The starting design was an 88-residue helical minibinder set against the hemin binding protein of Legionella. All structures and binding outcomes described here were predicted by computation, and none was measured in an experiment.

Target sequence: MKQFFRFSSFMLAAVFCSQIFAEMPPRPDRCPKAAVIKATGLAYAELDEGEYTTYQIHNYGTANIWAFGLTGIHANSNQEALSIGYQALISLTGNPTPIPVTSENVWACVYSNGAGLMSLAITPLPVARLNKSFKLHSLS

Starting design: SLDAELRRFYNTLSPDDQRRFRELMRTNGGDSSLVVRLFRRYAELMASSDDEDDLSPEERPIIRFIRRFAKRLFLRYLFENSRARRRQ

This is the structural model for those sequences.
């Protein structure tokens, strides 16, 4: 009994340390409002595996920096993709709350649109997470 | 292995991004170790992710979007940050 309890305490401490390193970033207070996303617009279009994503990086009046995007766009140029994204943005709706995406270590806000494209805002940006990880190891 | 993960991630890049990465490595002799460390660290994070085929139909489009998005933002950071450091 005493041997098992001491052994169990050691295993619990190891699990606890692992979970500390895998902790989610702080939950944002709220998702960006769809009206603010529409007013801000889209800035970028990038092709990946035959589909365009159109996106913007902005705080949208919140305390967080968000990357908002619409994906699944089929187009023959960045400019055409942006046009399709802006058309879908006209119908953007939703009043989501932030949901945790634990496997990706981000919070996501899911919106709807008349074009049926996937539309999300995520925070924090993956670059910010990498910078935090590399600060401890990248000394100049 | 870490080398296999690095090659796997590199192979997911477009031909243009592969060329930009190789050029960055060649022109940043002293800085190439930092660029390699950043690239390797990102490949390591991606390798710890679940296989897309193992995701539920509800999760898959969201996770796929986030991963593609993260890759684009990382590459933008890598290429822009390395240029800013070199100019200083």
């Amino acid at each position: 009994m005493k041997q098992f309890f001491r052994f169990s305490s050691f295993m619990l401490a190891a699990v606890f340390c692992s979970q500390i390193f895998a902790e989610m970033p702080p939950r944002p207070d709220r998702c960006p409002k769809a009206a603010v996303i529409k007013a801000t617009g889209l800035a970028y279009a990038e092709l990946d595996e035959g589909e365009y994503t159109t996106y913007q990086i902005h705080n949208y009046g919140t305390a967080n920096i968000w990357a908002f995007g619409l994906t699944g766009i089929h187009a023959n140029s960045n400019q055409e993709a942006l046009s399709i994204g802006y058309q879908a943005l006209i119908s953007l709706t939703g009043n989501p709350t932030p949901i945790p995406v634990t496997s990706e270590n981000v919070w996501a806000c899911v919106y709807s649109n008349g074009a049926g494209l996937m539309s999300l805002a995520i925070t924090p940006l993956p670059v910010a997470r990498l910078n935090k990880s590399f600060k401890l190891h990248s000394l100049s | 292995s870490l080398d296999a993960e690095l090659r796997r991630f590199y192979n997911t890049l477009s031909p243009d991004d592969q060329r930009r990465f190789r050029e960055l490595m060649r022109t940043n002799g002293g800085d190439s170790s930092l660029v390699v460390r950043l690239f390797r660290r990102y490949a390591e994070l991606m390798a710890s992710s679940d296989d897309e085929d193992d995701l539920s139909p509800e999760e898959r489009p969201i996770i796929r979007f986030i991963r593609r998005f993260a890759k684009r933002l990382f590459l933008r950071y890598l290429f822009e940050n390395s240029r800013a450091r070199r100019r200083q």

The binder laid its fourth helix across the target's strands. Its F65, I66, F69 and L73 met a largely nonpolar surface that included target Y55, A67, L120, I122 and P126. Along the edges, binder R67, R68, K71, R72 and R76 formed salt bridges with acidic side chains, while the third helix touched target L130 and F134. Each mutant was built on the best design so far, called the reference, and compared with it.

The first mutation, R68E, replaced an arginine that paired with target D48, E49 and E51. Predicted affinity was far lower, and the binder could not be placed reliably. A negative charge facing this acidic cluster probably turned attraction into repulsion.

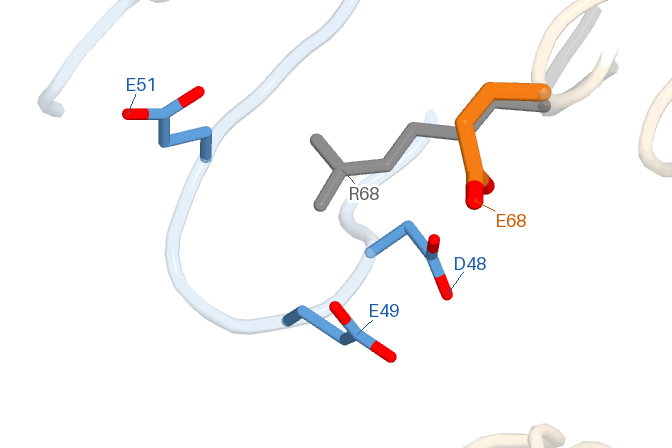
R68E beside target D48, E49 and E51, with the old side chain gray, the new one orange and target residues blue. Here and below, any dashes link polar atoms that lie close in one sampled model; the text counts only contacts that most of the models share.

F69Y added a hydroxyl to a ring that rested against target Y55, A67 and I122. This mutant had much lower predicted affinity and no dependable binding position. Burying a hydroxyl is costly without a hydrogen-bond partner, and this site may have offered neither a partner nor room.

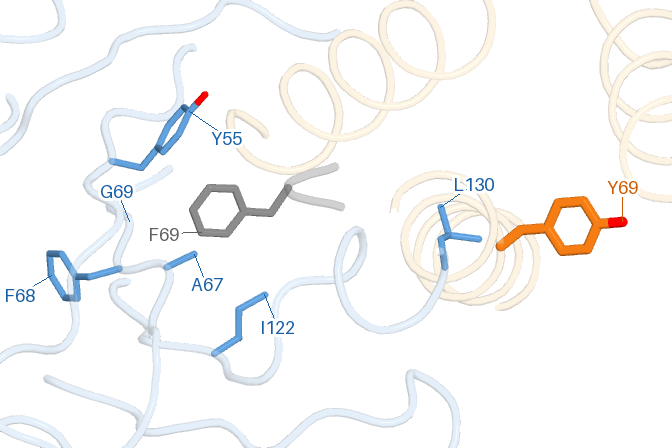
F69Y, overlaid on the reference pose, near target Y55, A67 and I122.

L38F, F65Y and F69H came together. Binder L38 had touched target F134, F65 had covered target G69, T71 and L120, and F69 lay beside it. Predicted affinity fell sharply, leaving the pose uncertain. Making both neighboring rings more polar plausibly spoiled their fit, though no mutation could be singled out.

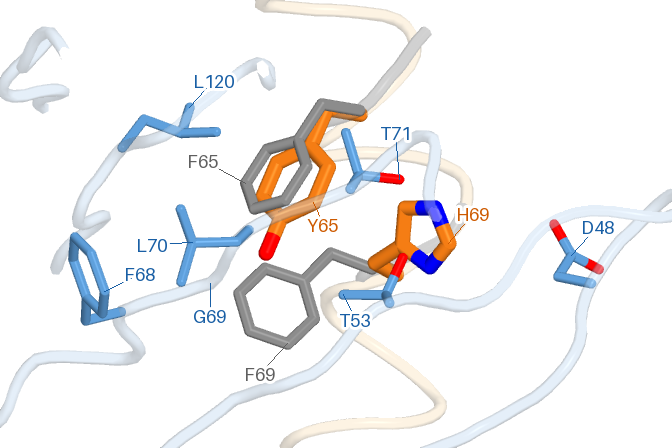
F65Y and F69H with target T53, G69, T71 and L120.

A70L enlarged an alanine that touched only target P126. Predicted affinity was higher, and the mutant became the reference. The leucine reached target V106 and I122 as well, and the binder shifted, bringing its F69 against target L120 and its L73 against target Y55. The alanine had probably left a hydrophobic space unfilled.

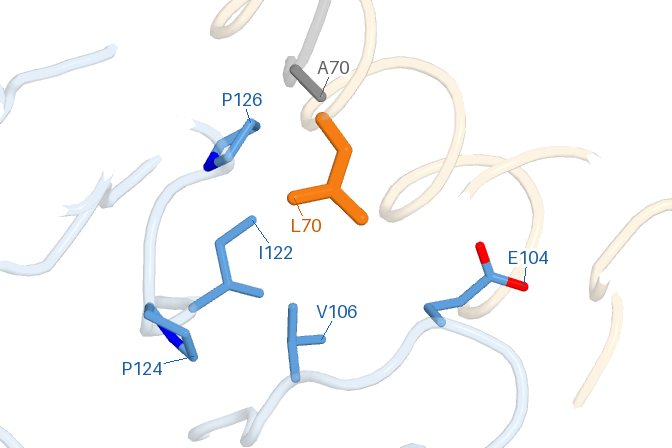
A70L among target V106, I122 and P126.

The next mutant combined S48H, F65V and L73W. Binder S48, in a loop, had no lasting contact, whereas F65 spanned target T53, G69, T71, M118 and L120, and L73 met target Y55, I57, A67 and P126. The result was far lower predicted affinity, with no trustworthy pose. Valine may have left a gap, or tryptophan may have crowded its site.

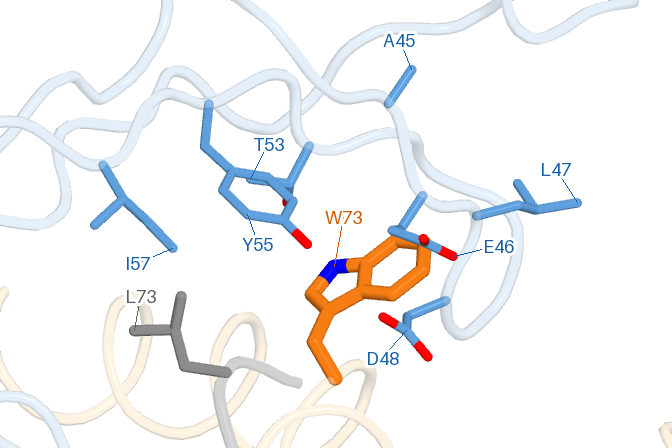
L73W, overlaid on the reference pose, near target T53, Y55 and I57.

F69M, L70Y and Y77L changed the ring lying over target Y55, A67, F68, G69, L120 and I122, the newly added leucine, and a tyrosine touching target V127. Predicted affinity came out lower. Binder Y70 gained hydrogen bonds to target R129 and the backbone of P124, and L77 still reached V127, but M69 kept only target Y55 and I122. Losing the ring's broad coverage may have outweighed the new bonds.

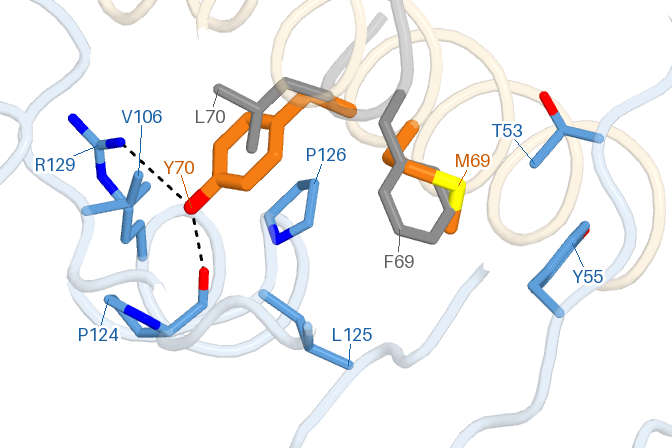
L70Y and F69M with target Y55, V106, P124 and R129.

F69Q, L73R and Y77N altered successive helical turns facing target Y55, I122, P126 and V127. Predicted affinity dropped steeply, and no convincing complex emerged. Amides and a charged group were probably poor partners for this nonpolar stretch.

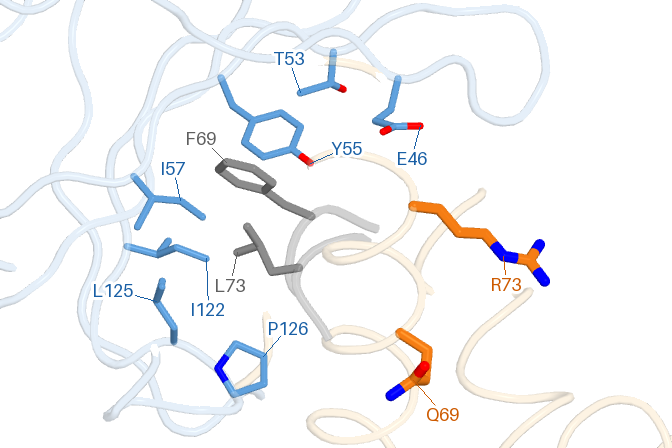
F69Q and L73R, overlaid on the reference pose, near target Y55, I57 and I122.

In the mutant with M46F, R76H and Y77F, the old methionine had grazed target E104, the arginine had leaned on target Y44 and Y55, and the tyrosine had met target V127. With higher predicted affinity, this became the reference. Binder H76 kept those neighbors, added target I57 and hydrogen-bonded to Y55. F77 extended to target I57 and L125, while F46 made no consistent contact. Better coverage around I57 was a likely reason, although the mutations were not tested separately.

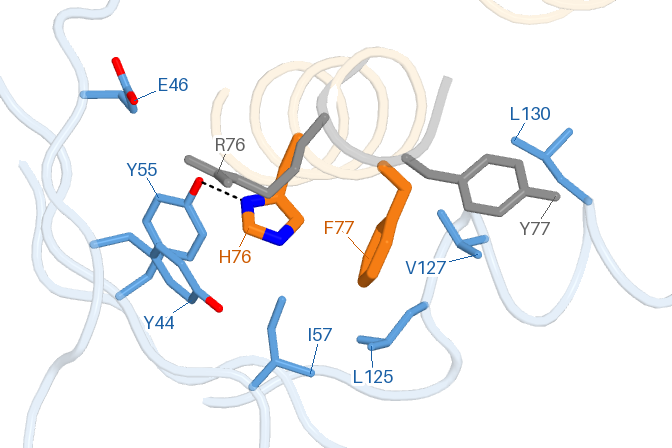
R76H and Y77F with target Y44, Y55, I57, L125 and V127.

R67Y exchanged an arginine that lay against target E104 and formed a salt bridge with it. Predicted affinity was much lower. The tyrosine still touched E104 but could not pair with its charge, suggesting that the salt bridge mattered more than contact alone.

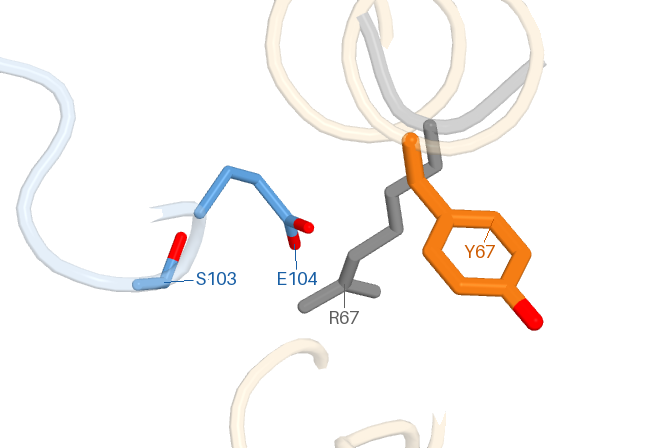
R67Y beside target S103 and E104.

A43I, L45Q and I62L involved two third-helix residues then without stable contacts, and an isoleucine against target M118. Predicted affinity rose, so all three were carried forward in a new reference. Binder I43 stayed clear, Q45 made a backbone-mediated hydrogen bond with target N105, and L62 only brushed target V110, M118 and L120. The binder also moved, settling its F46 onto target V106, L125 and P126. This reseating may explain the gain, but which mutation caused it was unclear.

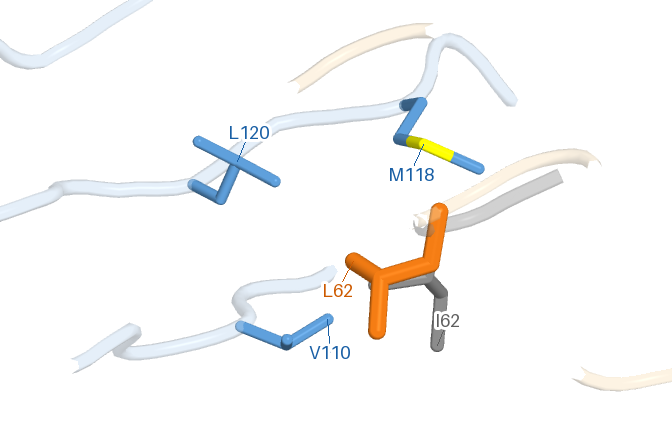
I62L near target V110, M118 and L120.

R67M, R68H and L73F replaced the arginine paired with target E104, the arginine paired with target E49 and E51, and the leucine nestled among target Y55, I57, A67, I122 and P126. Far lower predicted affinity followed, with the placement unresolved. The loss of positive charges fitted the earlier single mutations at 67 and 68, so the effect of F73 remained unknown.

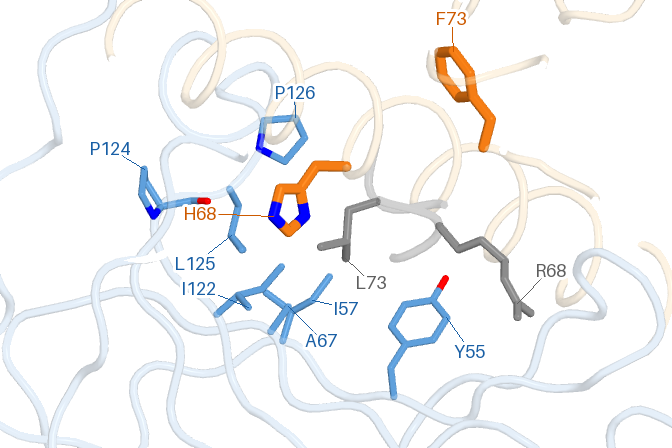
L73F and R68H, overlaid on the reference pose, with target Y55, I57 and I122.

L38R changed a leucine that no longer touched the target consistently. The mutant's predicted affinity was lower. The arginine reached target F134, but the pose shifted, and the binder lost the Q45 hydrogen bond and the hold of F46 on target V106 and L125. The new contact apparently came at the expense of more useful ones.

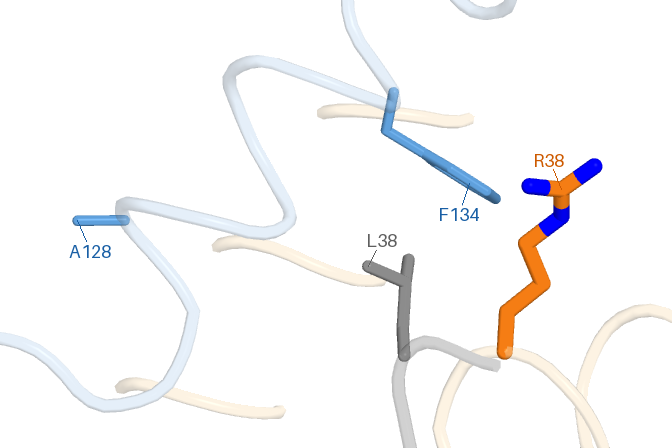
L38R near target A128 and F134.

S48K, I66E and L73N were then combined. Binder S48 now hydrogen-bonded to the backbone of target S103, I66 sat against target V101, E104 and L120, and L73 occupied its site by target Y55. Predicted affinity was far lower, and the complex was poorly defined. Glutamate next to target E104 could have been repelled, and asparagine would have covered nonpolar surface poorly.

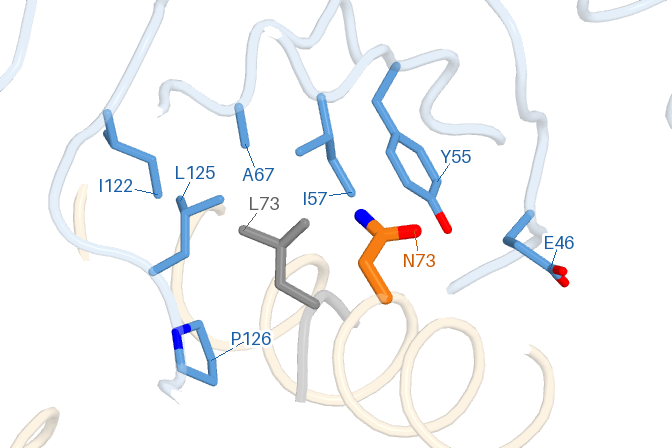
L73N, overlaid on the reference pose, among target Y55, I57, A67 and I122.

K71R, R83E and A84R all fell at positions without persistent target contacts in the reference. Predicted affinity was essentially unchanged, and the reference stood. Binder R71 formed a salt bridge with target E49, while the other two stayed away. An extra ion pair at an exposed edge may add little, since water competes for both charges.

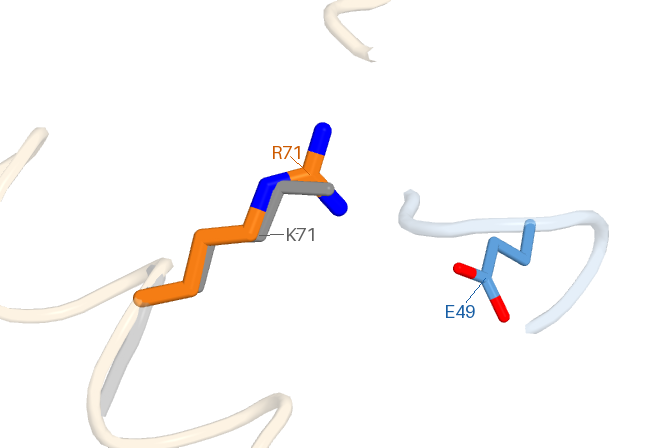
K71R beside target E49.

V36R replaced a third-helix valine that lay off the interface. This left predicted affinity about the same, and the mutation was not kept. The arginine found no target partner either, which probably explains the tolerance, although binder S48 picked up a hydrogen bond to target E104.

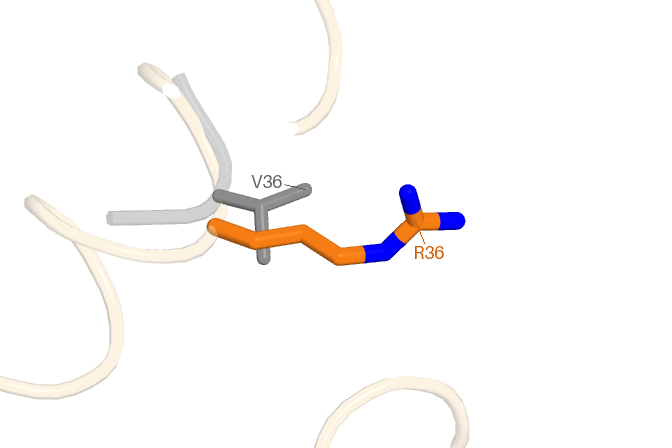
V36R, with no target residue close enough to draw.

R41P, E44A and I66T altered two third-helix residues lacking regular contacts, and the isoleucine against target V101, E104 and L120. Predicted affinity went down. The smaller T66 lost target L120, and the binder shifted, again giving up the Q45 hydrogen bond and the F46 contacts with target V106 and L125. Either the threonine or a helix distorted by proline could have been responsible.

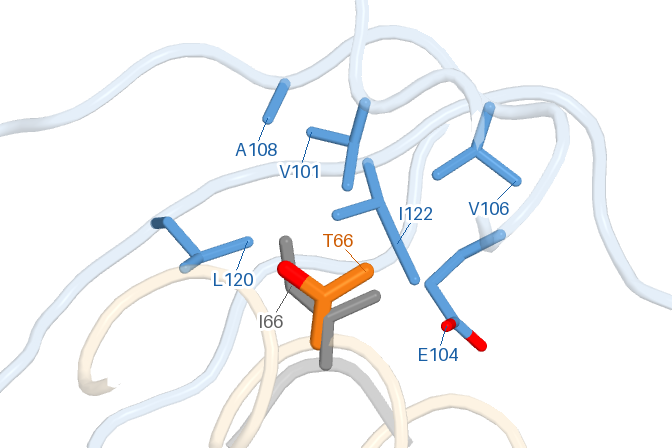
I66T among target V101, E104 and L120.

L70Y, L73S and F74V changed residues that all touched target P126, with both leucines also meeting target I122. Predicted affinity was much lower, and no pose could be trusted. Shrinking positions 73 and 74 likely stripped away hydrophobic contact, while the tyrosine's share could not be separated.

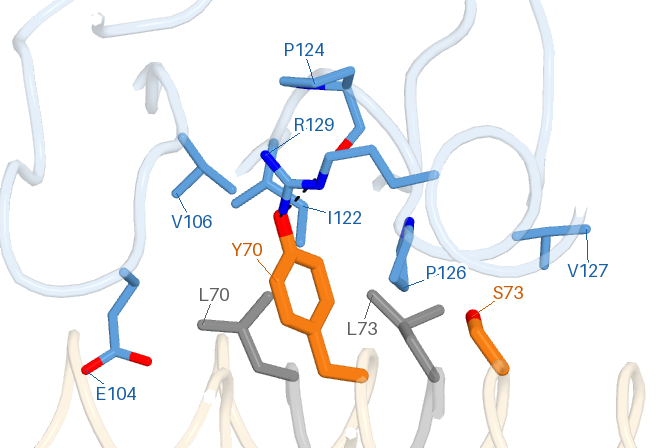
L70Y and L73S near target V106, I122 and P126.

The best design overall carried A43I, L45Q, M46F, I62L, A70L, R76H and Y77F. Its predicted affinity was far higher than that of the starting design, and its interface was modelled with confidence.

Final design: SLDAELRRFYNTLSPDDQRRFRELMRTNGGDSSLVVRLFRRYIEQFASSDDEDDLSPEERPLIRFIRRFLKRLFLHFLFENSRARRRQ

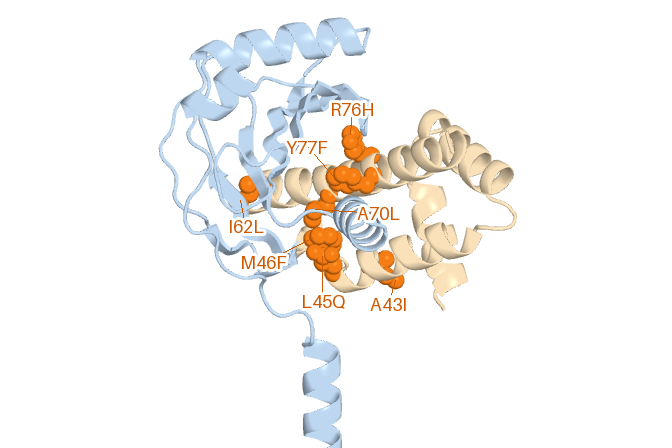
The final complex, with the target pale blue, the binder pale orange and side chains that differ from the start as orange spheres.

For this target, the predictions favored a helix with a continuous hydrophobic face: phenylalanine at binder positions 65 and 69 over target G69 and L120, isoleucine at 66, and leucine at 70 and 73 around target I122 and P126. Single mutations supported F69 and L70, while the evidence for the others came from combinations. Positive charge was favored along the rim, with binder R67 facing target E104 and R68 facing target E49 and E51; R72 also paired with target E46 and D48, though it was never varied. Binder H76 and F77 near target I57, and F46 against target V106 and L125, accompanied further predicted gains.

The predictions argued against polar groups on the hydrophobic face, even one hydroxyl at 69, and against removing or reversing the charges at 67 and 68. Mutants that shrank the central side chains, replaced L73 with something bulkier or unseated F46 also had lower predicted affinity, and an added contact was no help when it displaced established ones.